Binder design against an Actinacidiphila YbjN domain-containing protein

The target is the YbjN domain-containing protein from Actinacidiphila oryziradicis.

Target sequence: MLTLLKMVRAMLAEYGWSLLELPAEVGLGSGLGPGPGLATTITAAGASWPLVILADEQERVLLCYSICPRTVPSDRRSAVAEVLTRINHGLLIGTFELDLDDGEVRLRTSQDVGHAPLTAHLVRSLVGRNIANAERHFPTVESAMTAPGPGQGAAEELRRP

Starting minibinder sequence: MKKSRKENLESALKAFSKLVYAFQAGDDSLSEEQREYLREFVSLVPDKEKIEKFAGKGYPKWN

In silico complex, binder last:
């Protein structure tokens, strides 16, 4: 097991997880495929979403992204940005991101492995905390994406602690 | 010059998510190779049991 990604794949396989490499270039367009990533589908709490693990193998940095399965309509992006700001303020580990250009919402966790051994604890934290916070908060984010009916959106609900 | 590693990682992630969104929408522009990949991808499980085995049953309380 020489690369961070190969080690992560092997560790997760011990727990029955299957992951796919990100698609090769032929399947996705310009240039060689990324090679630096693994993807799976998380199913928890009655929801499913993509989880992607990326590595900068040279700098030995791992990234984990849970991807919200719905994108934010353009007229809701400001409201969702406020919701995400409030959620992020309460996070110990991880950061929600909103791409204002296409409405994609992602939860990122990361680990600077550096010169340290890659341990099961670090992988568990990187991936487990990502799943926990995605499971907890994606419902709020998705609720905020829809225009509210009579009443309030999810951002207004968070303002009423 | 080649793009930085960070730019390559972000490009790959964005391309992947766009592929998933197109598949969810039933986009006719997807190739059969892409559809085969995405059918396998959406059938992957870690379900809650496998997540708990990996992370411990207390993981949902993690912040």
């Amino acid at each position: 097991m020489l690369t961070l990604l190969k080690m992560v794949r092997a560790m997760l396989a011990e727990y029955g997880w299957s992951l796919l490499e990100l698609p090769a270039e032929v399947g996705l367009g310009s240039g060689l495929g990324p090679g630096p990533g693994l993807a799976t589908t998380i199913t928890a709490a009655g929801a499913s979403w993509p989880l992607v693990i990326l590595a900068d193998e040279q700098e030995r940095v791992l990234l984990c992204y849970s991807i919200c399965p719905r994108t934010v309509p353009s007229d809701r992006r400001s409201a969702v940005a406020e919701v995400l700001t409030r959620i992020n303020h309460g996070l110990l580990i991880g950061t929600f991101e909103l791409d204002l250009d296409d409405g994609e919402v992602r939860l990122r966790t990361s680990q600077d492995v550096g010169h340290a051994p890659l341990t099961a604890h670090l992988v568990r934290s990187l991936v487990g905390r990502n799943i926990a916070n995605a499971e907890r908060h994606f419902p709020t984010v998705e609720s905020a994406m829809t225009a509210p009916g009579p009443g309030q959106g999810a951002a207004e609900e968070l303002r009423r602690p | 010059m080649k793009k930085s590693r960070k730019e390559n990682l972000e490009s790959a992630l964005k391309a992947f998510s766009k592929l998933v969104y197109a598949f969810q929408a039933g986009d006719d522009s997807l190739s059969e190779e892409q559809r085969e990949y995405l059918r396998e991808f959406v059938s992957l499980v870690p379900d809650k049991e496998k997540i708990e085995k990996f992370a411990g049953k207390g993981y949902p309380k993690w912040n």

All structures and binding effects here are model predictions, and experiments might show something different.

The binder's F16 rests against target L22, P23, A39 and V52. How does changing F to M at position 16 compare with the parent sequence, the best design so far? The change is predicted to be deleterious, so it is dropped. Methionine keeps only L22, suggesting that a slim, flexible chain covers this hydrophobic patch less well than a ring.

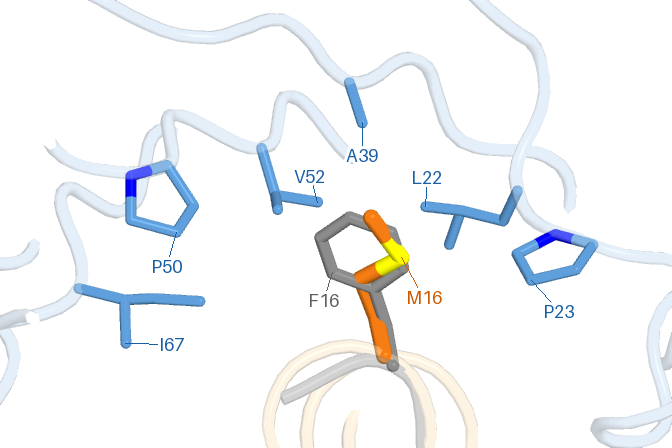
F to M at position 16 near target L22, P23, A39 and V52, with the old side chain gray, the new one orange and target residues blue. The close-ups each come from a single predicted structure, whose polar contacts are dashed; the text counts only contacts that most of the models share.

Binder P46 touches target W17, T40 and I42 and shares a backbone hydrogen bond with T43. What does P to A at position 46 do? It is predicted to be beneficial, and this variant becomes the parent sequence. Alanine gives up T40 and I42, but both it and binder L44 gain backbone hydrogen bonds to target T41. Proline lacks a backbone NH, so replacing it probably improves pairing with the target's strand.

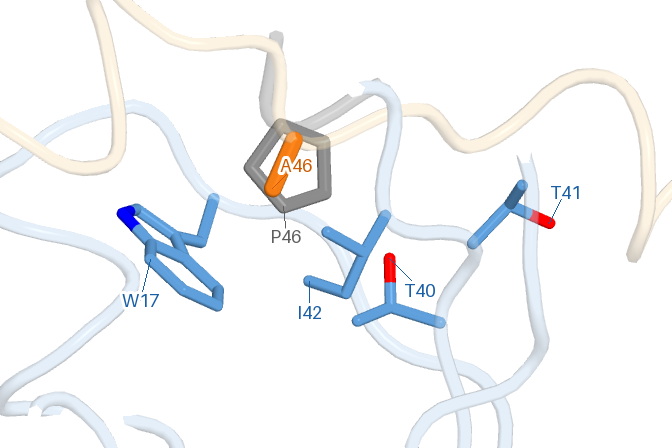
P to A at position 46, with target W17, T40, T41 and I42.

Binder L13 contacts target V52, L54, Y65 and R106, E40 meets L20, L44 lies along S18 to L20, and A46 touches W17. What follows from L to P at position 13, E to L at 40, L to R at 44 and A to I at 46? The combination is predicted to be neutral, and the parent sequence stays. P13 loses target V52 and R106, while I46 adds T40 and I42. Binder L40 and R44 still reach target L20, and the strand pairing survives. Gains may offset losses, even though proline usually strains a helix.

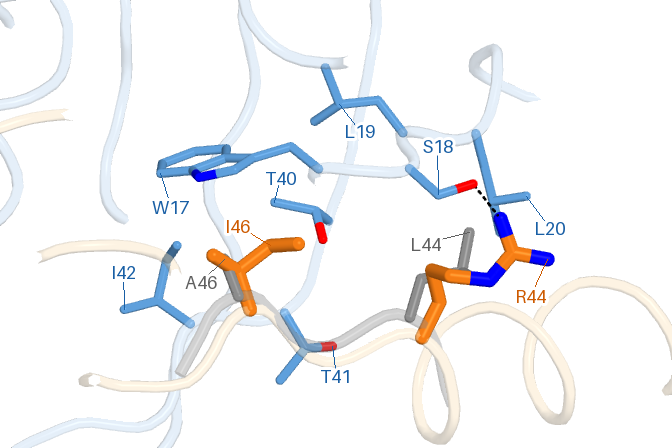
L to R at position 44 and A to I at 46, with target W17 to L20 and T40 to I42.

How does K to M at position 48 fare, given that the lysine only grazes target T43? The predicted effect is deleterious, and the variant is set aside. Methionine touches target A44, but binder L44 loses its backbone hydrogen bonds to T40 and T41. The cost may lie in loosening the neighboring strand.

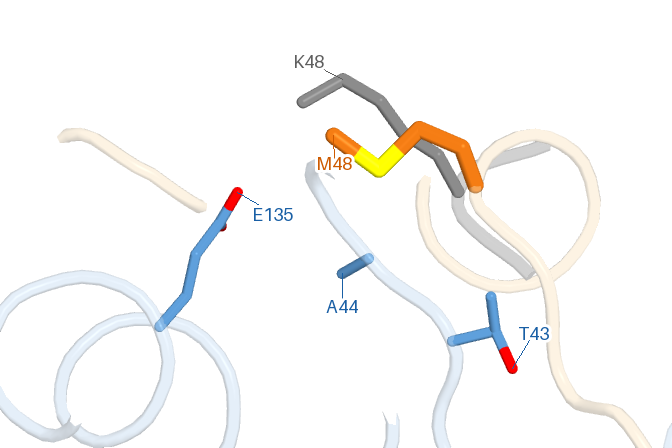
K to M at position 48, with target T43, A44 and E135.

The binder's last residue, N63, touches target L91. What is the effect of N to V at position 63? This change is predicted to be neutral and is not kept. Valine lies against target N133 and R136 instead, apparently trading one modest contact surface for another.

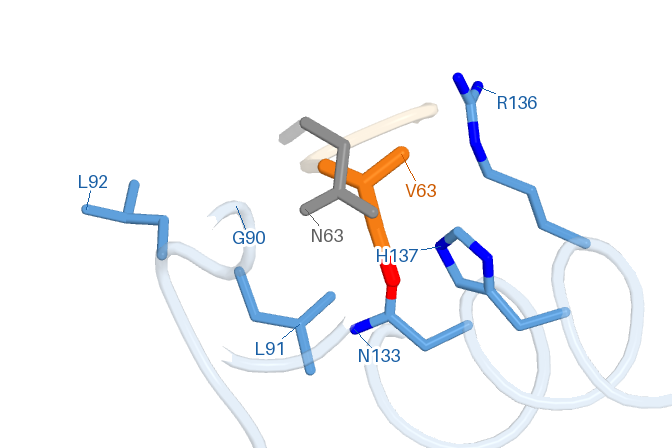
N to V at position 63, with target L91, N133 and R136.

Binder F54 sits among target L12, Y15, W17, V123, R124 and V127. What happens with F to L at position 54? The prediction is neutral, leaving the parent sequence in place. Leucine loses V123 and a backbone hydrogen bond to R124 but touches the rest, so a sizable aliphatic side chain seems adequate here.

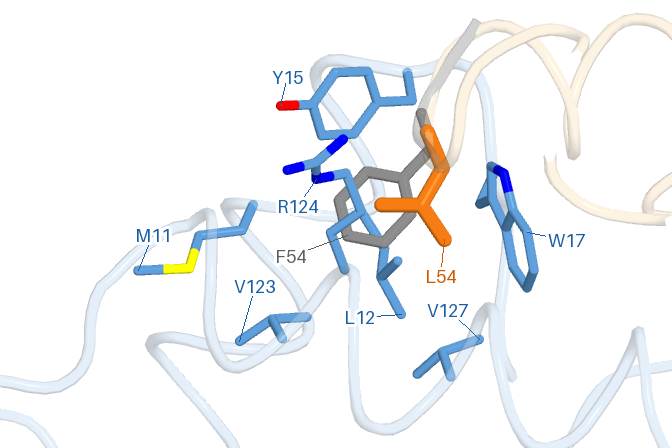
F to L at position 54, with target L12, Y15, W17, V123, R124 and V127.

Binder L19, Q24 and D47 only brush target P23, P69 and T43, respectively, while L44 covers S18 to L20. What comes of L to R at position 19, Q to M at 24, L to K at 44 and D to E at 47? Together they are predicted to be strongly deleterious, and none is kept. K44 hydrogen-bonds to target S18 but loses L19 and L20, while the other new residues make little contact. Uncovering L20, which arginine at 44 still reached, may contribute, though no single change can be blamed.

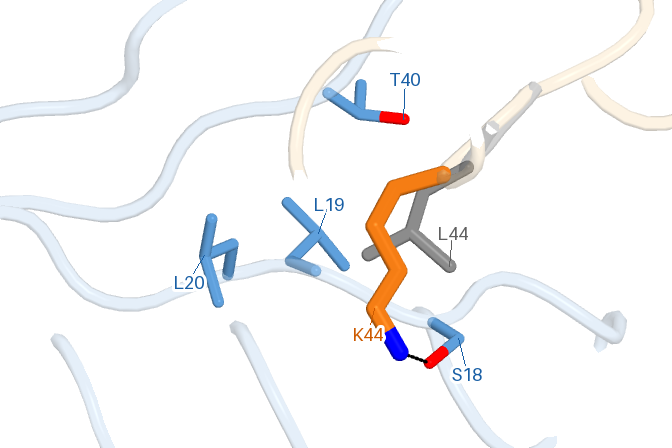
L to K at position 44, with target S18, L19, L20 and T40.

What about Q to N at position 24 alone, where the glutamine is in faint contact with target P69? A neutral effect is predicted, and the parent sequence stands. The shorter amide has no lasting target contact, and there was probably little to lose.

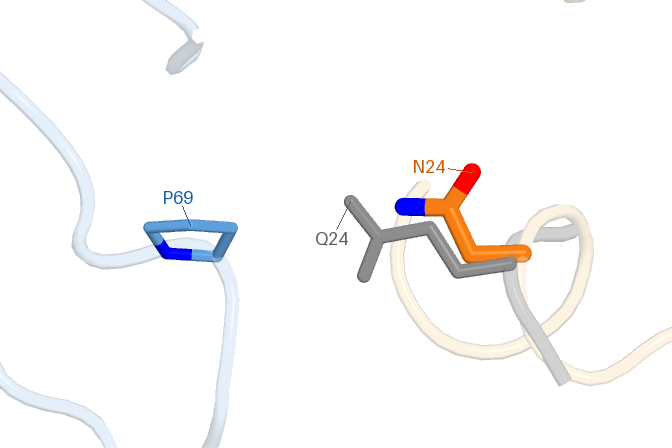
Q to N at position 24, with target P69.

Binder E10 forms a salt bridge with target R106, A55 skims R124 and G128, W62 touches R129, and N63 touches L91. How does a variant fare with E to Q at position 10, A to V at 55, W to L at 62 and N to V at 63? It is predicted to be beneficial and becomes the parent sequence. Q10 hydrogen-bonds to target Y65 and R106. V55 settles on G128, L62 on G128 and R129, and V63 on A132, N133 and R136. Aliphatic groups may fit well where glycine and alanine leave room on this target helix. V63 alone was neutral, so the gain likely needs at least one of the other changes.

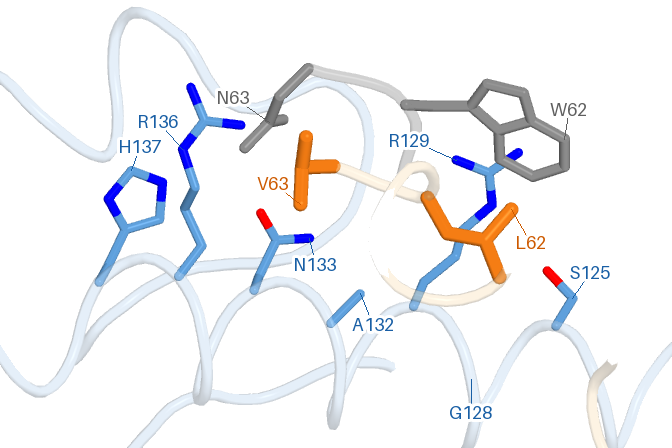
W to L at position 62 and N to V at 63, with target G128, R129, A132, N133 and R136.

Binder K14 forms salt bridges with target D99, D102 and E104. L44 covers target S18 to L20, A46 touches W17, and Y59 lies on I131, A132 and E135, hydrogen-bonding to the last. What results from K to N at position 14, L to N at 44, A to F at 46 and Y to D at 59? The set is predicted to be strongly deleterious and is discarded. F46 adds target S18 and T40, but N14 exchanges the salt bridges for a hydrogen bond to R106, N44 loses L19 and L20, and D59 loses steady contact. Lost charge pairing and hydrophobic cover could both matter, as could placing an acid near target E135.

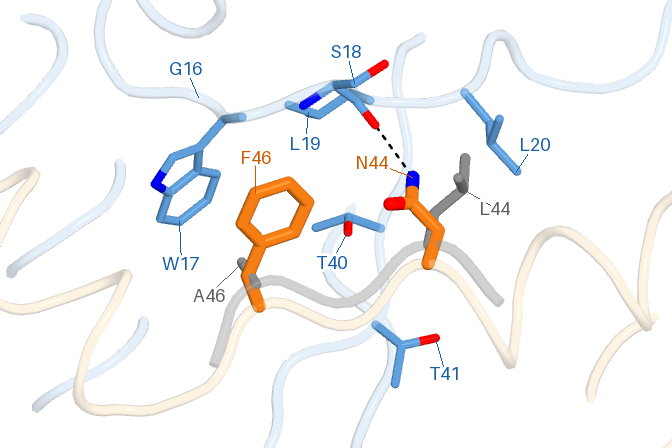
L to N at position 44 and A to F at 46, with target G16 to L20, T40 and T41.

Binder R5 pairs with target D56 and E59 and hydrogen-bonds to Q58, while Y37 hydrogen-bonds to the E21 backbone. I51 touches target W17 and I131, and V63 touches A132, N133 and R136. What do R to T at position 5, Y to F at 37, I to F at 51 and V to W at 63 do together? The predicted effect is strongly deleterious, so the parent sequence remains. T5 only touches target D56, and F37 lacks the hydrogen-bonding hydroxyl. F51 and W63 both shift toward target G128, and binder L44 loses its backbone hydrogen bonds. The larger rings may displace the binder, but their effect cannot be separated from the polar losses.

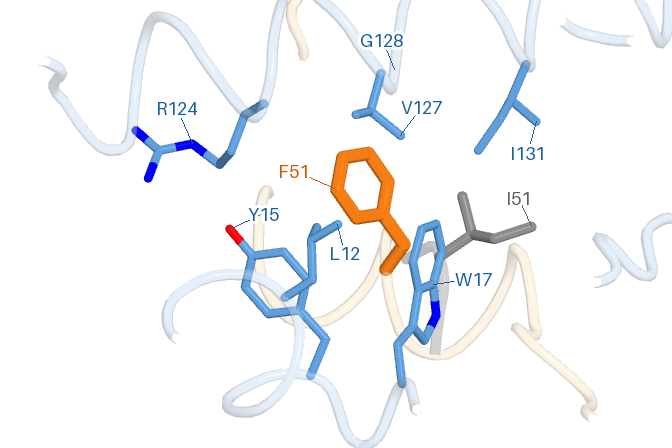
I to F at position 51, with target Y15, W17, R124, V127, G128 and I131.

Binder E33 has no persistent target contact. How does E to S at position 33 compare? It is predicted to be neutral and is not adopted. Serine hydrogen-bonds to the backbone of target L28, but such a peripheral bond may gain little over bonding to water.

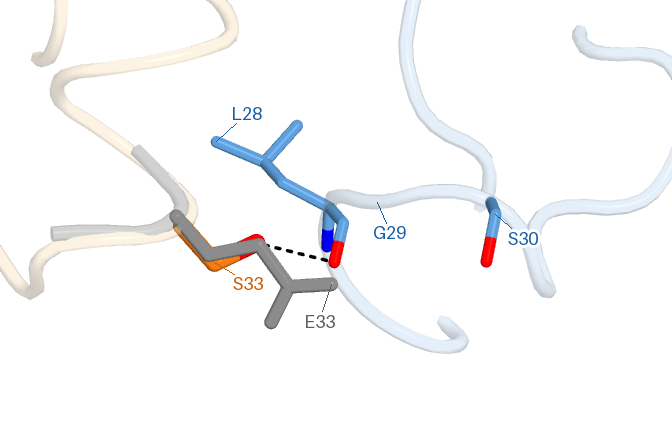
E to S at position 33, with target L28, G29 and S30.

Binder L13 lies on target V52, L54, Y65 and R106, K53 grazes Y15, V55 touches G128, and Y59 covers I131, A132 and E135. What is the outcome of L to Q at position 13, K to L at 53, V to A at 55 and Y to H at 59? This variant is predicted to be strongly deleterious and is dropped. Q13 hydrogen-bonds to target E104 and R106 but leaves V52 and L54, and the other new residues lack steady contact. The polar gains probably cannot repay the lost packing. Both variants that replace Y59 fare poorly, though neither isolates it.

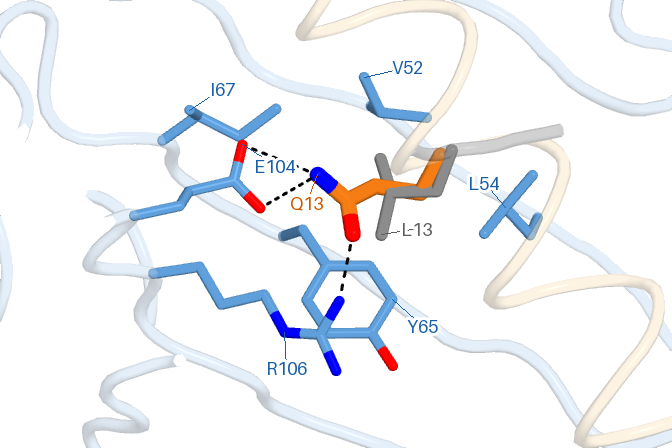
L to Q at position 13, with target V52, L54, Y65, I67, E104 and R106.

What does E to P at position 33 do, with the glutamate again making no steady target contact? The prediction is neutral, and the parent sequence is retained. Proline makes no steady contact either, so this position seems to matter little to the interface.

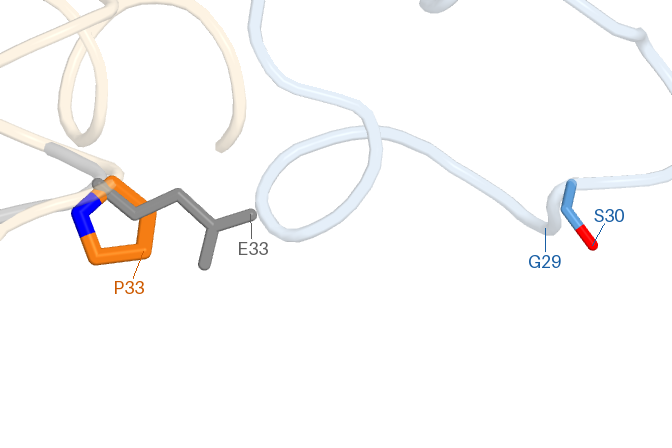
E to P at position 33, with target G29 and S30.

Binder R5 engages target D56, Q58 and E59, Q10 bonds to Y65 and R106, V20 brushes P50, and F41 contacts A39, T40 and P50. What follows from R to N at position 5, Q to R at 10, V to I at 20 and F to L at 41? The net effect is predicted to be neutral, and none is carried forward. N5 loses the salt bridges but hydrogen-bonds to target D56 and Q58, while R10 loses contact. L41 trades target P50 for L20, and binder I20 now covers P50, which may compensate.

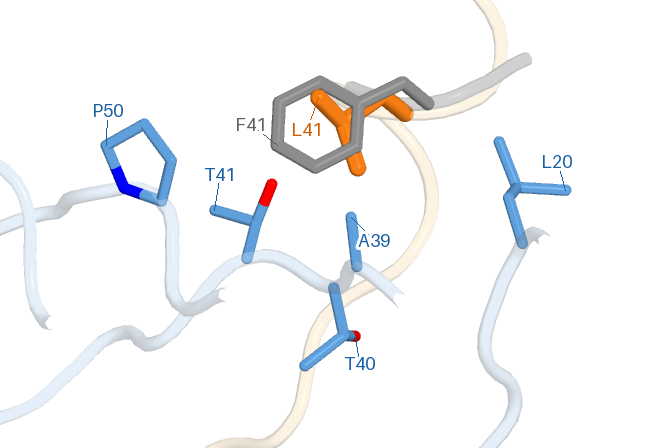
F to L at position 41, with target L20, A39, T40, T41 and P50.

Binder L9 touches target P36, L54, A55 and D56. How does L to I at position 9 fare? This change is predicted to be neutral and is not kept. Isoleucine retains only L54 and D56, which appears to be enough.

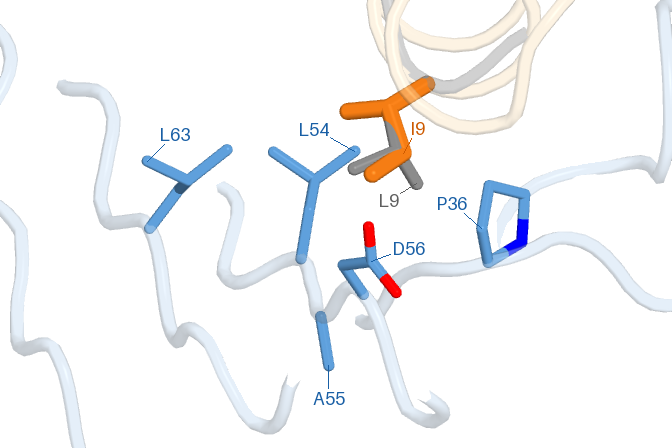
L to I at position 9, with target P36, L54, A55 and D56.

The best design overall carries E to Q at position 10, P to A at 46, A to V at 55, W to L at 62 and N to V at 63. It is predicted to bind far better than the start, with a confidently modelled interface.

Final sequence: MKKSRKENLQSALKAFSKLVYAFQAGDDSLSEEQREYLREFVSLVADKEKIEKFVGKGYPKLV

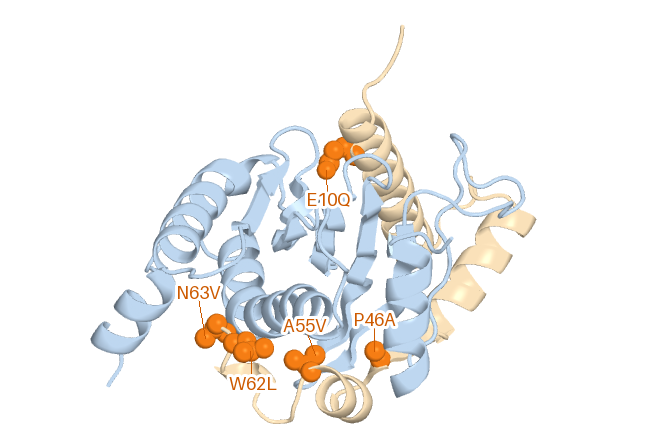
The final complex, with the target pale blue, the binder pale orange and side chains that differ from the start as orange spheres.

For this target, the predictions favor a binder strand that pairs with target T41 and T43, with a backbone NH at binder position 46, where alanine serves. They favor phenylalanine at 16 and nonpolar side chains at 9, 13, 41 and 54, where some variation is tolerated. Lysine is preferred to methionine at 48.

Evidence from combined changes is less certain. It favors a side chain at binder position 44 that covers target L20, aliphatic residues at 55, 62 and 63, and tyrosine at 59 against target I131, A132 and E135. It also supports lysine at 14 facing target D99, D102 and E104, and hydrogen-bonding side chains at 5, 10 and 37. The predictions argue against proline at 46 and methionine at 16 and, more tentatively, against large rings at 51 and 63 or polar residues that uncover the target's hydrophobic patches.